Researcher: The target is acylphosphatase from Roseibium: MAEERAVHIMVMGRVQGVGYRKWLAKRASSLGLSGWARNLSDGAVEAVLSGPSATVKALLIAAREGPPNALVQEVKVIDEVPLVYGSFEVRETV

The starting nanobody, numbered sequentially along the chain, is: QVQLVESGGGLVQPGGSLRLSCAASGSVSSFFLVGWYRQAPGEQRESVASMYRDGFINYADSVKGRFTISRDNAKNTVALQMNSLKPEDTAVYYCHALLISGDDVSEYWGQGTQVTVSS

A model of the two together, with the target as the first chain:
Amino acid sequence: MAEERAVHIMVMGRVQGVGYRKWLAKRASSLGLSGWARNLSDGAVEAVLSGPSATVKALLIAAREGPPNALVQEVKVIDEVPLVYGSFEVRETV
Amino acid sequence: QVQLVESGGGLVQPGGSLRLSCAASGSVSSFFLVGWYRQAPGEQRESVASMYRDGFINYADSVKGRFTISRDNAKNTVALQMNSLKPEDTAVYYCHALLISGDDVSEYWGQGTQVTVSS
Repeated sequence: MAEERAVHIMVMGRVQGVGYRKWLAKRASSLGLSGWARNLSDGAVEAVLSGPSATVKALLIAAREGPPNALVQEVKVIDEVPLVYGSFEVRETV
Repeated sequence: QVQLVESGGGLVQPGGSLRLSCAASGSVSSFFLVGWYRQAPGEQRESVASMYRDGFINYADSVKGRFTISRDNAKNTVALQMNSLKPEDTAVYYCHALLISGDDVSEYWGQGTQVTVSS
């Protein structure tokens, strides 16, 4: 069985208003990952990615690209967090 | 180990077309992500086109409508059809791939192929 983990991340740059949360949710869902993404009032996108470790790592690499209109300056892993299950969600801005 | 080998680069006039091809060696039949990056002298490497395993395709805004990424699973190749080429498309083009295999993620780059658009 593949090792699983969940990571809490912050995405900085021109990443709001460009479809980043929906793009990330689509990529995560297609990979079978759980978690969530939301916009923060400071302009960042916050997310949790949960699932097989290699798959989480692959999405972290892809997240530096983002959707076509994004300018991602940094994808920062803040912490490892408890596993999350279920569908990947897009959450309300906080 | 997977090797990526690009071909199809060259010199072309503005408005012309080129087709780049990237062949994978080894036993790889599926990539999580495969695509093309380019780098002009003195510039940072930039993504041009990406194709994800689920069929999602990203293009840089500067190439949308002119470039088409495609995949030939029988030949284990990825192609970039470049139409309506402009001088600003001049760069070294690199094939790029991510492979998820069990607990590992592997990242592969080709050696690059030069594309020059000049009259």

Modeller: All structures and binding effects here are computed rather than measured, so they may be mistaken.

Researcher: The binder's Ser50, in CDR2, hydrogen-bonds to target Glu65. Before I order tryptophan in place of Ser50, does it hurt binding?

Modeller: Yes, predicted binding suffers badly, and no reliable pose emerges. The bulky ring probably cannot fit where a small hydroxyl meets the glutamate.

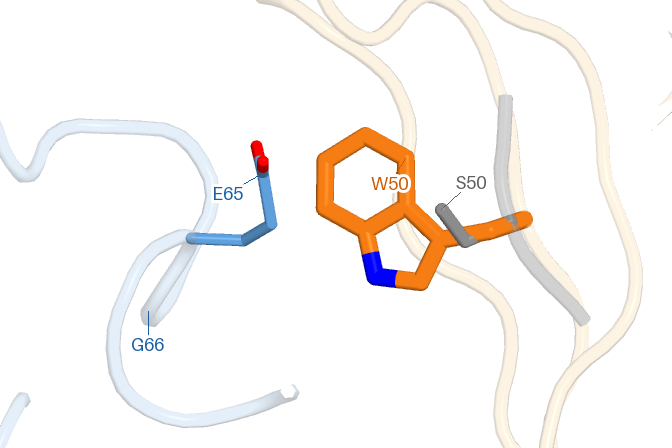
Tryptophan in place of Ser50 near target Glu65 and Gly66, with the old side chain gray, the new one orange and target residues blue. The close-ups each come from a single predicted structure, whose polar contacts are dashed; the text follows the consensus of the predictions, so the two can differ.

Researcher: Val105, in the binder's CDR3, rests against target Ala54, Lys57 and Ala58. Does aspartate in place of Val105 strengthen, weaken or preserve binding?

Modeller: Weakens it greatly, by this estimate, leaving the pose uncertain. Despite the nearby lysine, this helical patch seems to favor nonpolar contact, and burying a carboxylate is costly.

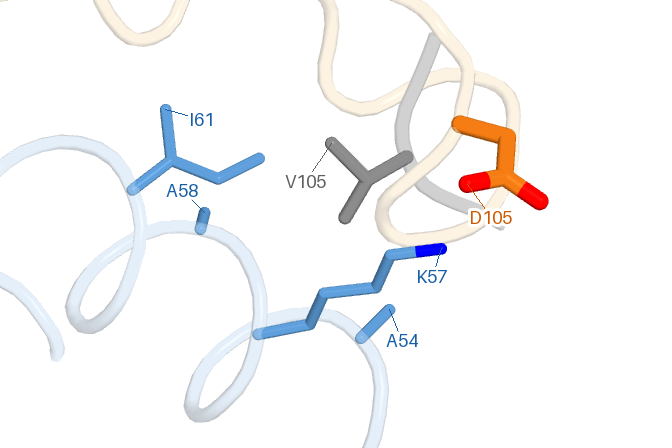
Aspartate in place of Val105, overlaid on the earlier pose, with target Ala54, Lys57, Ala58 and Ile61.

Researcher: In CDR2, the binder's Asp54 forms a salt bridge with target Arg27, and both hydrogen-bonds to and packs against target Ser30. Should glutamate in place of Asp54 be avoided?

Modeller: Not necessarily; it's predicted to be neutral. The hydrogen bond goes, but the salt bridge and packing remain, suggesting that charge matters more than length. Asp54 stays.

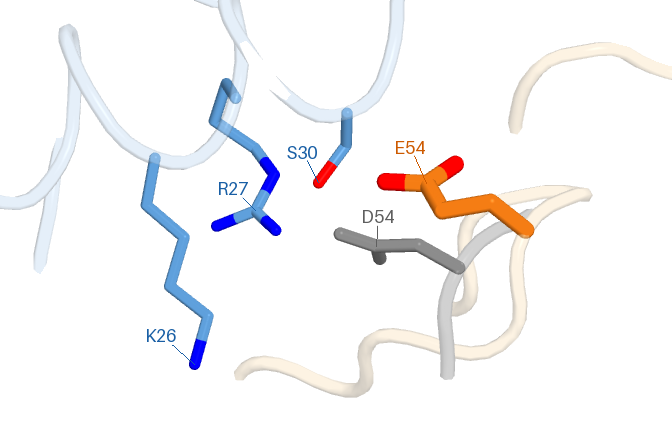
Glutamate in place of Asp54, with target Lys26, Arg27 and Ser30.

Researcher: The binder's Tyr59, also in CDR2, only grazes target Pro68. Does phenylalanine in place of Tyr59 outperform the running best?

Modeller: No, predicted performance is on par. Phenylalanine makes the same faint contact, so the hydroxyl appears to contribute little. The starting design remains the running best.

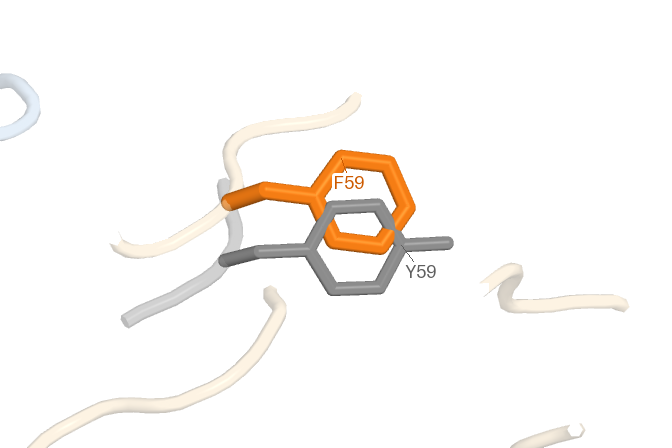
Phenylalanine in place of Tyr59, with no target residue close enough to draw.

Researcher: Arg53, in the binder's CDR2, just brushes target Leu31. Does tryptophan in place of Arg53 reduce affinity?

Modeller: No, it raises predicted affinity and joins the running best. Trp53 packs against target Arg27, Leu31, Leu59 and Ala62, and hydrogen-bonds to Ser30 and the Arg27 backbone. The binder's Tyr52 also gains packing on target Trp23 and Glu65, and its Asp54 on target Arg27. The indole likely covers a hydrophobic patch that suits arginine poorly.

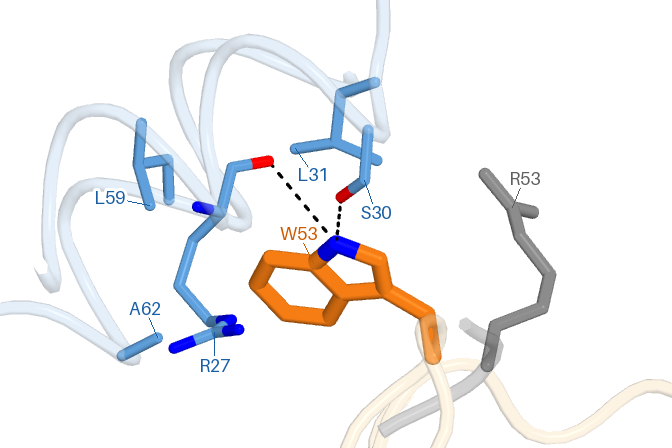
Tryptophan in place of Arg53, with target Arg27, Ser30, Leu31, Leu59 and Ala62.

Researcher: Next come arginine in place of Trp53, threonine in place of Asn58 and lysine in place of Leu99. Trp53 covers that patch, Asn58 in CDR2 hydrogen-bonds to target Glu65 and packs on Pro68, and Leu99 in CDR3 has no consistent contact. Does the combination hurt binding?

Modeller: Yes, predicted binding suffers severely, with no dependable pose. Giving up the tryptophan probably contributes, but this step cannot separate the substitutions.

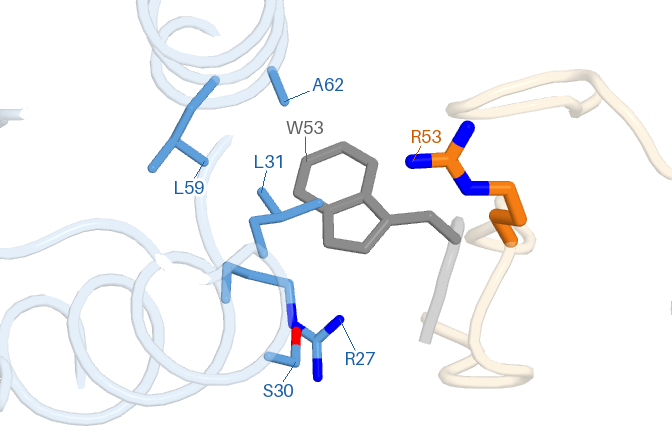
Arginine in place of Trp53, with target Arg27, Ser30, Leu31, Leu59 and Ala62.

Researcher: What is your estimate for alanine in place of Trp53, the binder's ring over target Leu31 and its neighbors?

Modeller: It weakens binding, by this estimate, so Trp53 stays. Alanine makes no lasting contact. The binder's Tyr52 and Asp54 lose packing on target Glu65 and Arg27 respectively, and its Asn58 loses the Glu65 hydrogen bond. Tryptophan's benefit therefore seems to come from the ring itself, beyond merely removing arginine.

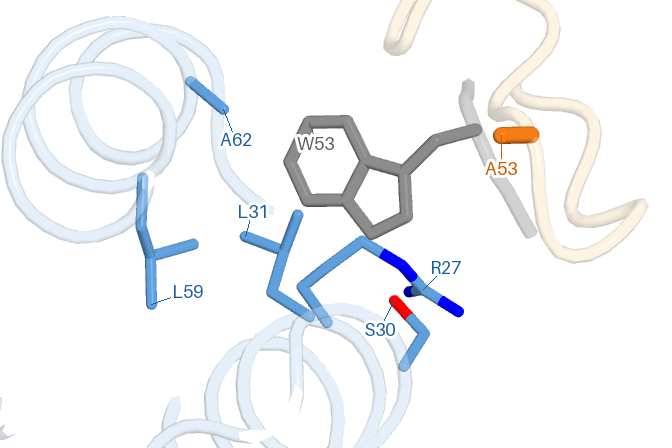
Alanine in place of Trp53, with target Arg27, Ser30, Leu31, Leu59 and Ala62.

Researcher: Take tryptophan in place of Tyr52, phenylalanine in place of Tyr59 and asparagine in place of Asp103. Tyr52, in CDR2, packs against target Trp23, Arg27 and Glu65, hydrogen-bonding to the last. Tyr59 skims target Pro68, and Asp103 in CDR3 lies near the like charge of target Glu3. Should this set be avoided?

Modeller: No, it boosts predicted binding, and all three carry forward. Trp52 keeps tyrosine's contacts and adds target Leu59 and Ala62. Phe59 still skims Pro68, while Asn103 lightly touches target Ala2, Glu3 and Ala54.

The binder's Leu33 gains packing on target Ala62, its Gln44 on target Gln73, and its Asp61 a backbone hydrogen bond with target Pro68. Its Ser47 loses a hydrogen bond to target Glu65, and its Trp53 loses hold of target Arg27. Broader aromatic packing and relief of charge repulsion are both plausible causes, but neither is isolated.

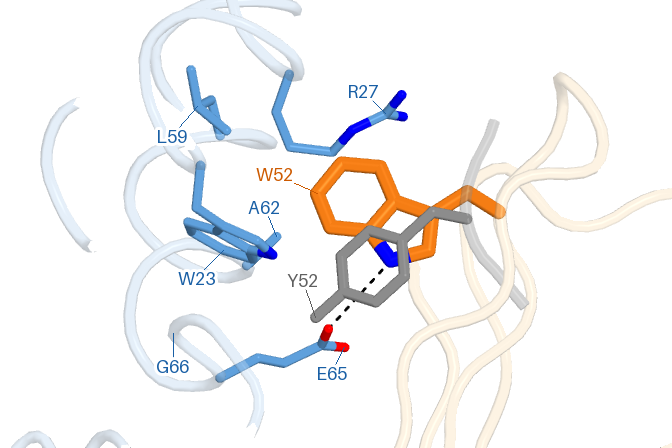
Tryptophan in place of Tyr52, with target Trp23, Arg27, Leu59, Ala62, Glu65 and Gly66.

Researcher: The binder's Asn58 now hydrogen-bonds to target Glu65 and the Gly66 backbone. Does threonine in place of Asn58 outperform the running best?

Modeller: No, it's predicted to underperform by a wide margin. Threonine only grazes target Glu65 and Pro68. The binder's Trp52 loses its contacts with Glu65, and its Gln44 leaves target Gln73. The shorter, branched side chain probably cannot reproduce the amide's bonding.

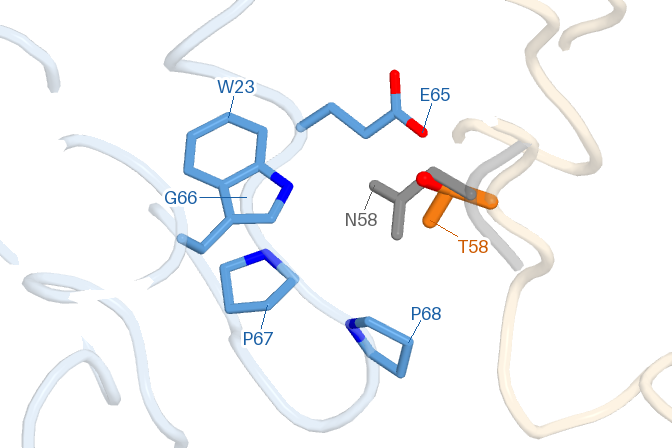
Threonine in place of Asn58, with target Trp23, Glu65, Gly66, Pro67 and Pro68.

Researcher: Consider glutamate in place of Asp54, glutamine in place of His96 and lysine in place of Leu98. Asp54 pairs with target Arg27. In CDR3, His96 brushes target Ile61 and Arg64, and Leu98 packs against target Ala58 and Ile61. Does this reduce affinity?

Modeller: Yes, predicted affinity falls sharply, and the pose is unresolved. Glu54 alone was neutral earlier, so suspicion falls on the other two, especially a charged lysine against nonpolar residues, though that is unproven.

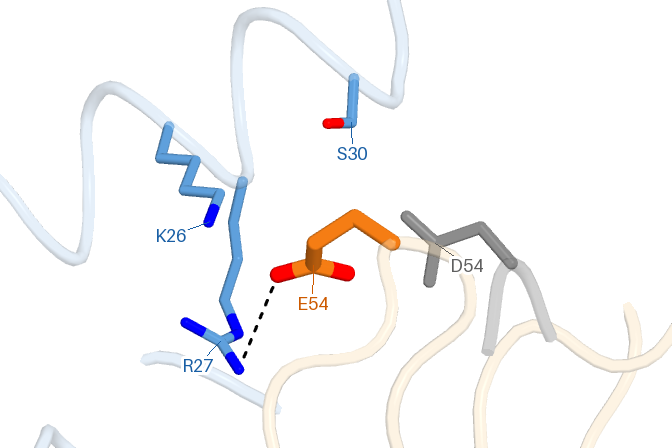
Glutamate in place of Asp54, with target Lys26, Arg27 and Ser30.

Researcher: Now arginine in place of Trp52, isoleucine in place of Phe59 and glutamate in place of Val105. On the target, Trp52 spans Trp23, Arg27, Leu59, Ala62 and Glu65, Phe59 grazes Pro68, and Val105 covers Ala54, Lys57 and Ala58. Before I order these, do they hurt binding?

Modeller: Yes, heavily in the prediction, which finds no convincing pose. Two packing residues become charged, and either could be responsible; isoleucine's share is unknown.

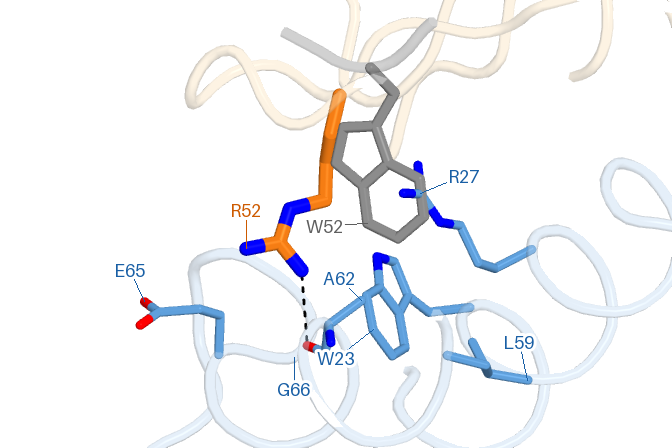
Arginine in place of Trp52, with target Trp23, Arg27, Leu59, Ala62, Glu65 and Gly66.

Researcher: Does glycine in place of Val105, which sits on target Ala54, Lys57 and Ala58, strengthen, weaken or preserve binding?

Modeller: Weakens it greatly, by this estimate, with no settled pose. Glycine adds no charge, so the lost nonpolar packing probably matters in itself, perhaps along with extra loop flexibility.

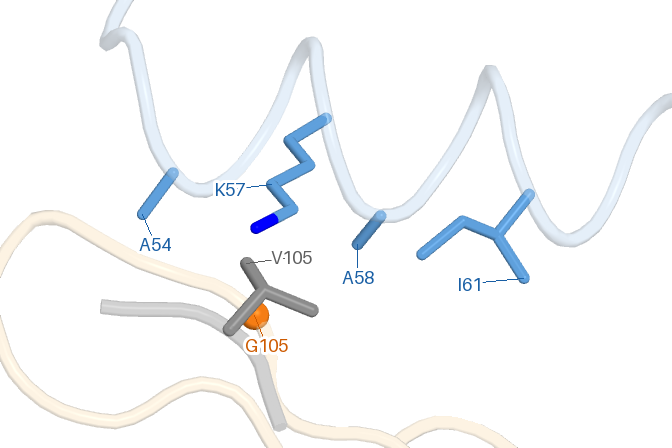
Glycine in place of Val105, with target Ala54, Lys57, Ala58 and Ile61.

Researcher: The binder's Glu107, in CDR3, forms a salt bridge with target Arg64. Should tryptophan in place of Glu107 be avoided?

Modeller: Yes, predicted binding drops steeply, and no trustworthy pose remains. Tryptophan can stack on arginine, but here that apparently cannot replace the charge pairing, and its bulk may also interfere.

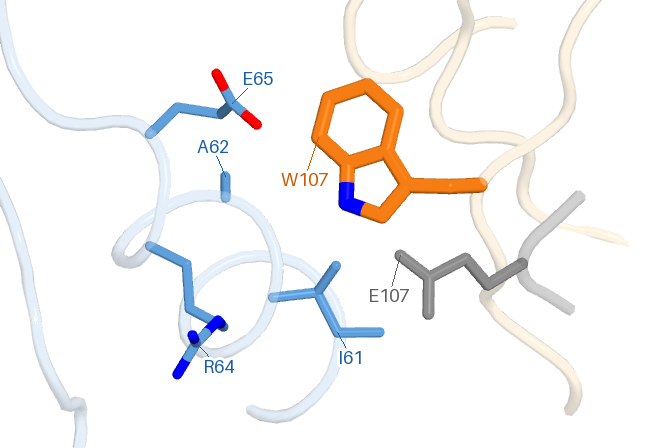
Tryptophan in place of Glu107, with target Ile61, Ala62, Arg64 and Glu65.

Researcher: With tyrosine in place of Val105, against the same target Ala54, Lys57 and Ala58, does the variant outperform the running best?

Modeller: No, it's predicted to fall far short, without a clear pose. Taken with aspartate and glycine, this suggests a snug site for a compact nonpolar side chain.

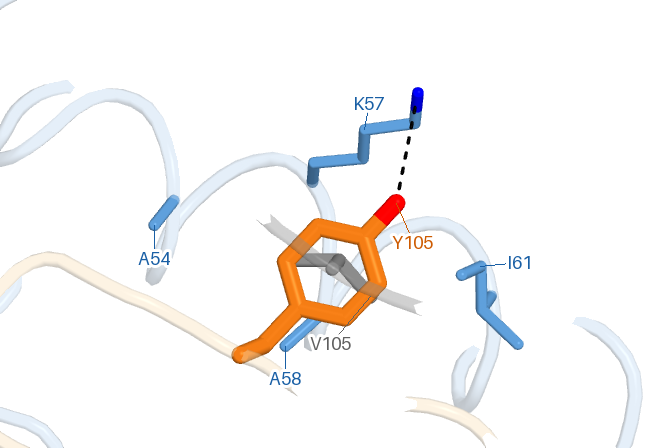
Tyrosine in place of Val105, with target Ala54, Lys57, Ala58 and Ile61.

Researcher: The binder's Phe59 makes only glancing contact with target Pro68. Does glutamine in place of Phe59 reduce affinity?

Modeller: No, it raises predicted affinity, and Gln59 enters the running best. Its own contact is just as faint and doesn't explain the gain. The binder's neighboring Asn58 now packs against and hydrogen-bonds to target Trp23, so the effect may be indirect.

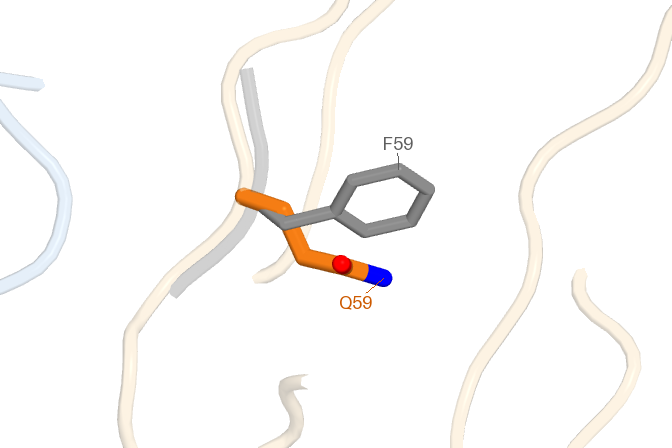
Glutamine in place of Phe59, with no target residue near enough to show.

Researcher: Take threonine in place of Asn58, tyrosine in place of Gln59 and aspartate in place of Asn103. Asn58 hydrogen-bonds to target Trp23, Glu65 and the Gly66 backbone, Gln59 brushes target Pro68, and Asn103 hydrogen-bonds to the target's Met1 backbone. Do these hurt binding?

Modeller: Yes, predicted binding suffers greatly. Thr58 packs only on target Pro68, Tyr59 brushes it, and Asp103 grazes target Glu3, Ala54 and Lys57. The binder's Asp61 gains a hydrogen bond to target Asn69, but its Trp52 loses target Glu65 and its Gln44 loses target Gln73. Those losses match Thr58 alone, making it a likely contributor.

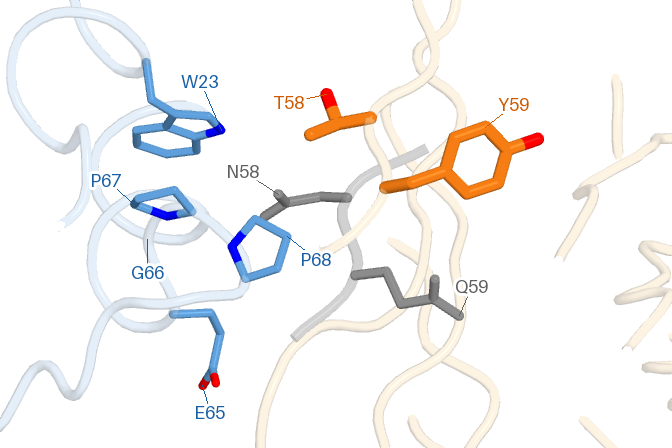
Threonine in place of Asn58 and tyrosine in place of Gln59, with target Trp23, Glu65, Gly66, Pro67 and Pro68.

Researcher: The binder's Ser50 still hydrogen-bonds to target Glu65. What is your estimate for aspartate in place of Ser50?

Modeller: It weakens binding drastically, by this estimate, and the pose is in doubt. Aspartate would swap a hydrogen-bond donor for a charge that repels Glu65. With the tryptophan result, that points to a small, neutral donor here.

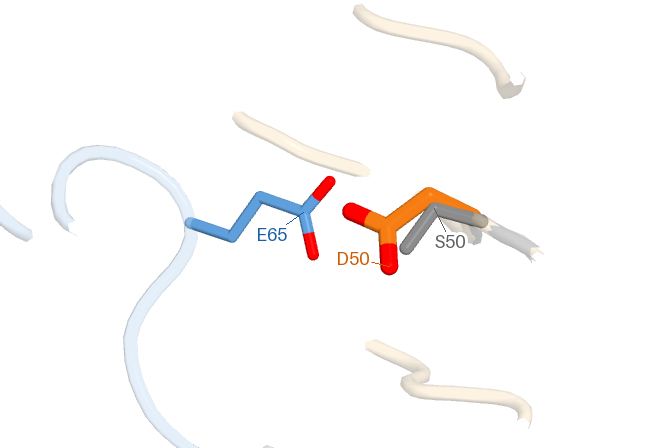
Aspartate in place of Ser50, overlaid on the earlier pose, with target Glu65.

Researcher: Consider phenylalanine in place of Leu33, tyrosine in place of Trp52 and proline in place of Asn103. Leu33, in CDR1, rests on target Ala62, Trp52 reaches from target Trp23 to Glu65, and Asn103 bonds to the target's Met1 backbone. Should they be avoided?

Modeller: Yes, predicted binding drops a long way. Phe33 merely brushes target Glu65, and Pro103 target Ala54. Tyr52 keeps target Trp23, Arg27 and the Glu65 hydrogen bond but misses Leu59 and Ala62.

The binder's Tyr37 and Ser47 gain hydrogen bonds to target Glu65, and its Trp53 regains target Arg27, while its Asn58 loses target Trp23 and its Gln44 target Gln73. Thinner packing around Ala62 may be the cause, but no single substitution can be blamed.

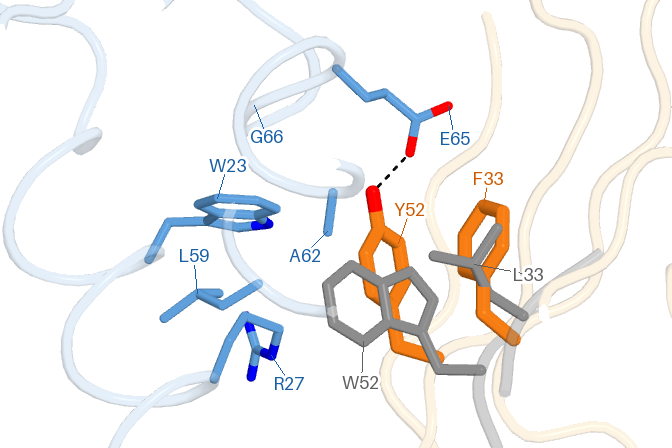
Tyrosine in place of Trp52 and phenylalanine in place of Leu33, with target Trp23, Arg27, Leu59, Ala62, Glu65 and Gly66.

Researcher: Which design is best overall?

Modeller: The one carrying Trp52, Trp53, Gln59 and Asn103, which has a confidently modelled interface and is predicted to bind far better than the start: QVQLVESGGGLVQPGGSLRLSCAASGSVSSFFLVGWYRQAPGEQRESVASMWWDGFINQADSVKGRFTISRDNAKNTVALQMNSLKPEDTAVYYCHALLISGNDVSEYWGQGTQVTVSS

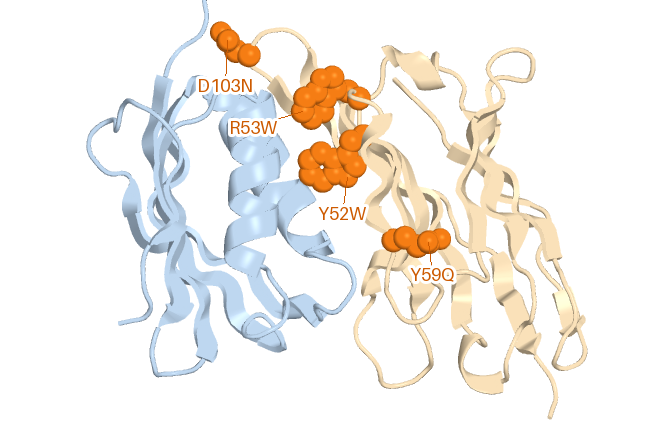
The final complex, with the target pale blue, the binder pale orange and side chains that differ from the start as orange spheres.

Researcher: What does this target want from a binder?

Modeller: The predictions favor nonpolar cover for its helices. That means large aromatics in CDR2, with binder Trp52 spanning target Trp23, Arg27, Leu59, Ala62 and Glu65, and binder Trp53 on target Leu31. It also means a compact Val105 against target Ala54, Lys57 and Ala58, alongside packing from the binder's Phe32, Leu33, Leu98 and Ile100.

They favor matched polar partners too: binder Ser50 and Asn58 donating hydrogen bonds to target Glu65, an acid at binder position 54 for target Arg27, and binder Glu107 for target Arg64. Binder Gln59 seems to help indirectly, while the neutral Asn103 near target Glu3 is never tested alone.

In the binder, they argue against bulk or negative charge at 50, alanine at 53, threonine at 58, tryptophan at 107, and an acid, glycine or a large ring at 105. Charges at 52 and 98 also look risky, though that evidence comes only from combined substitutions.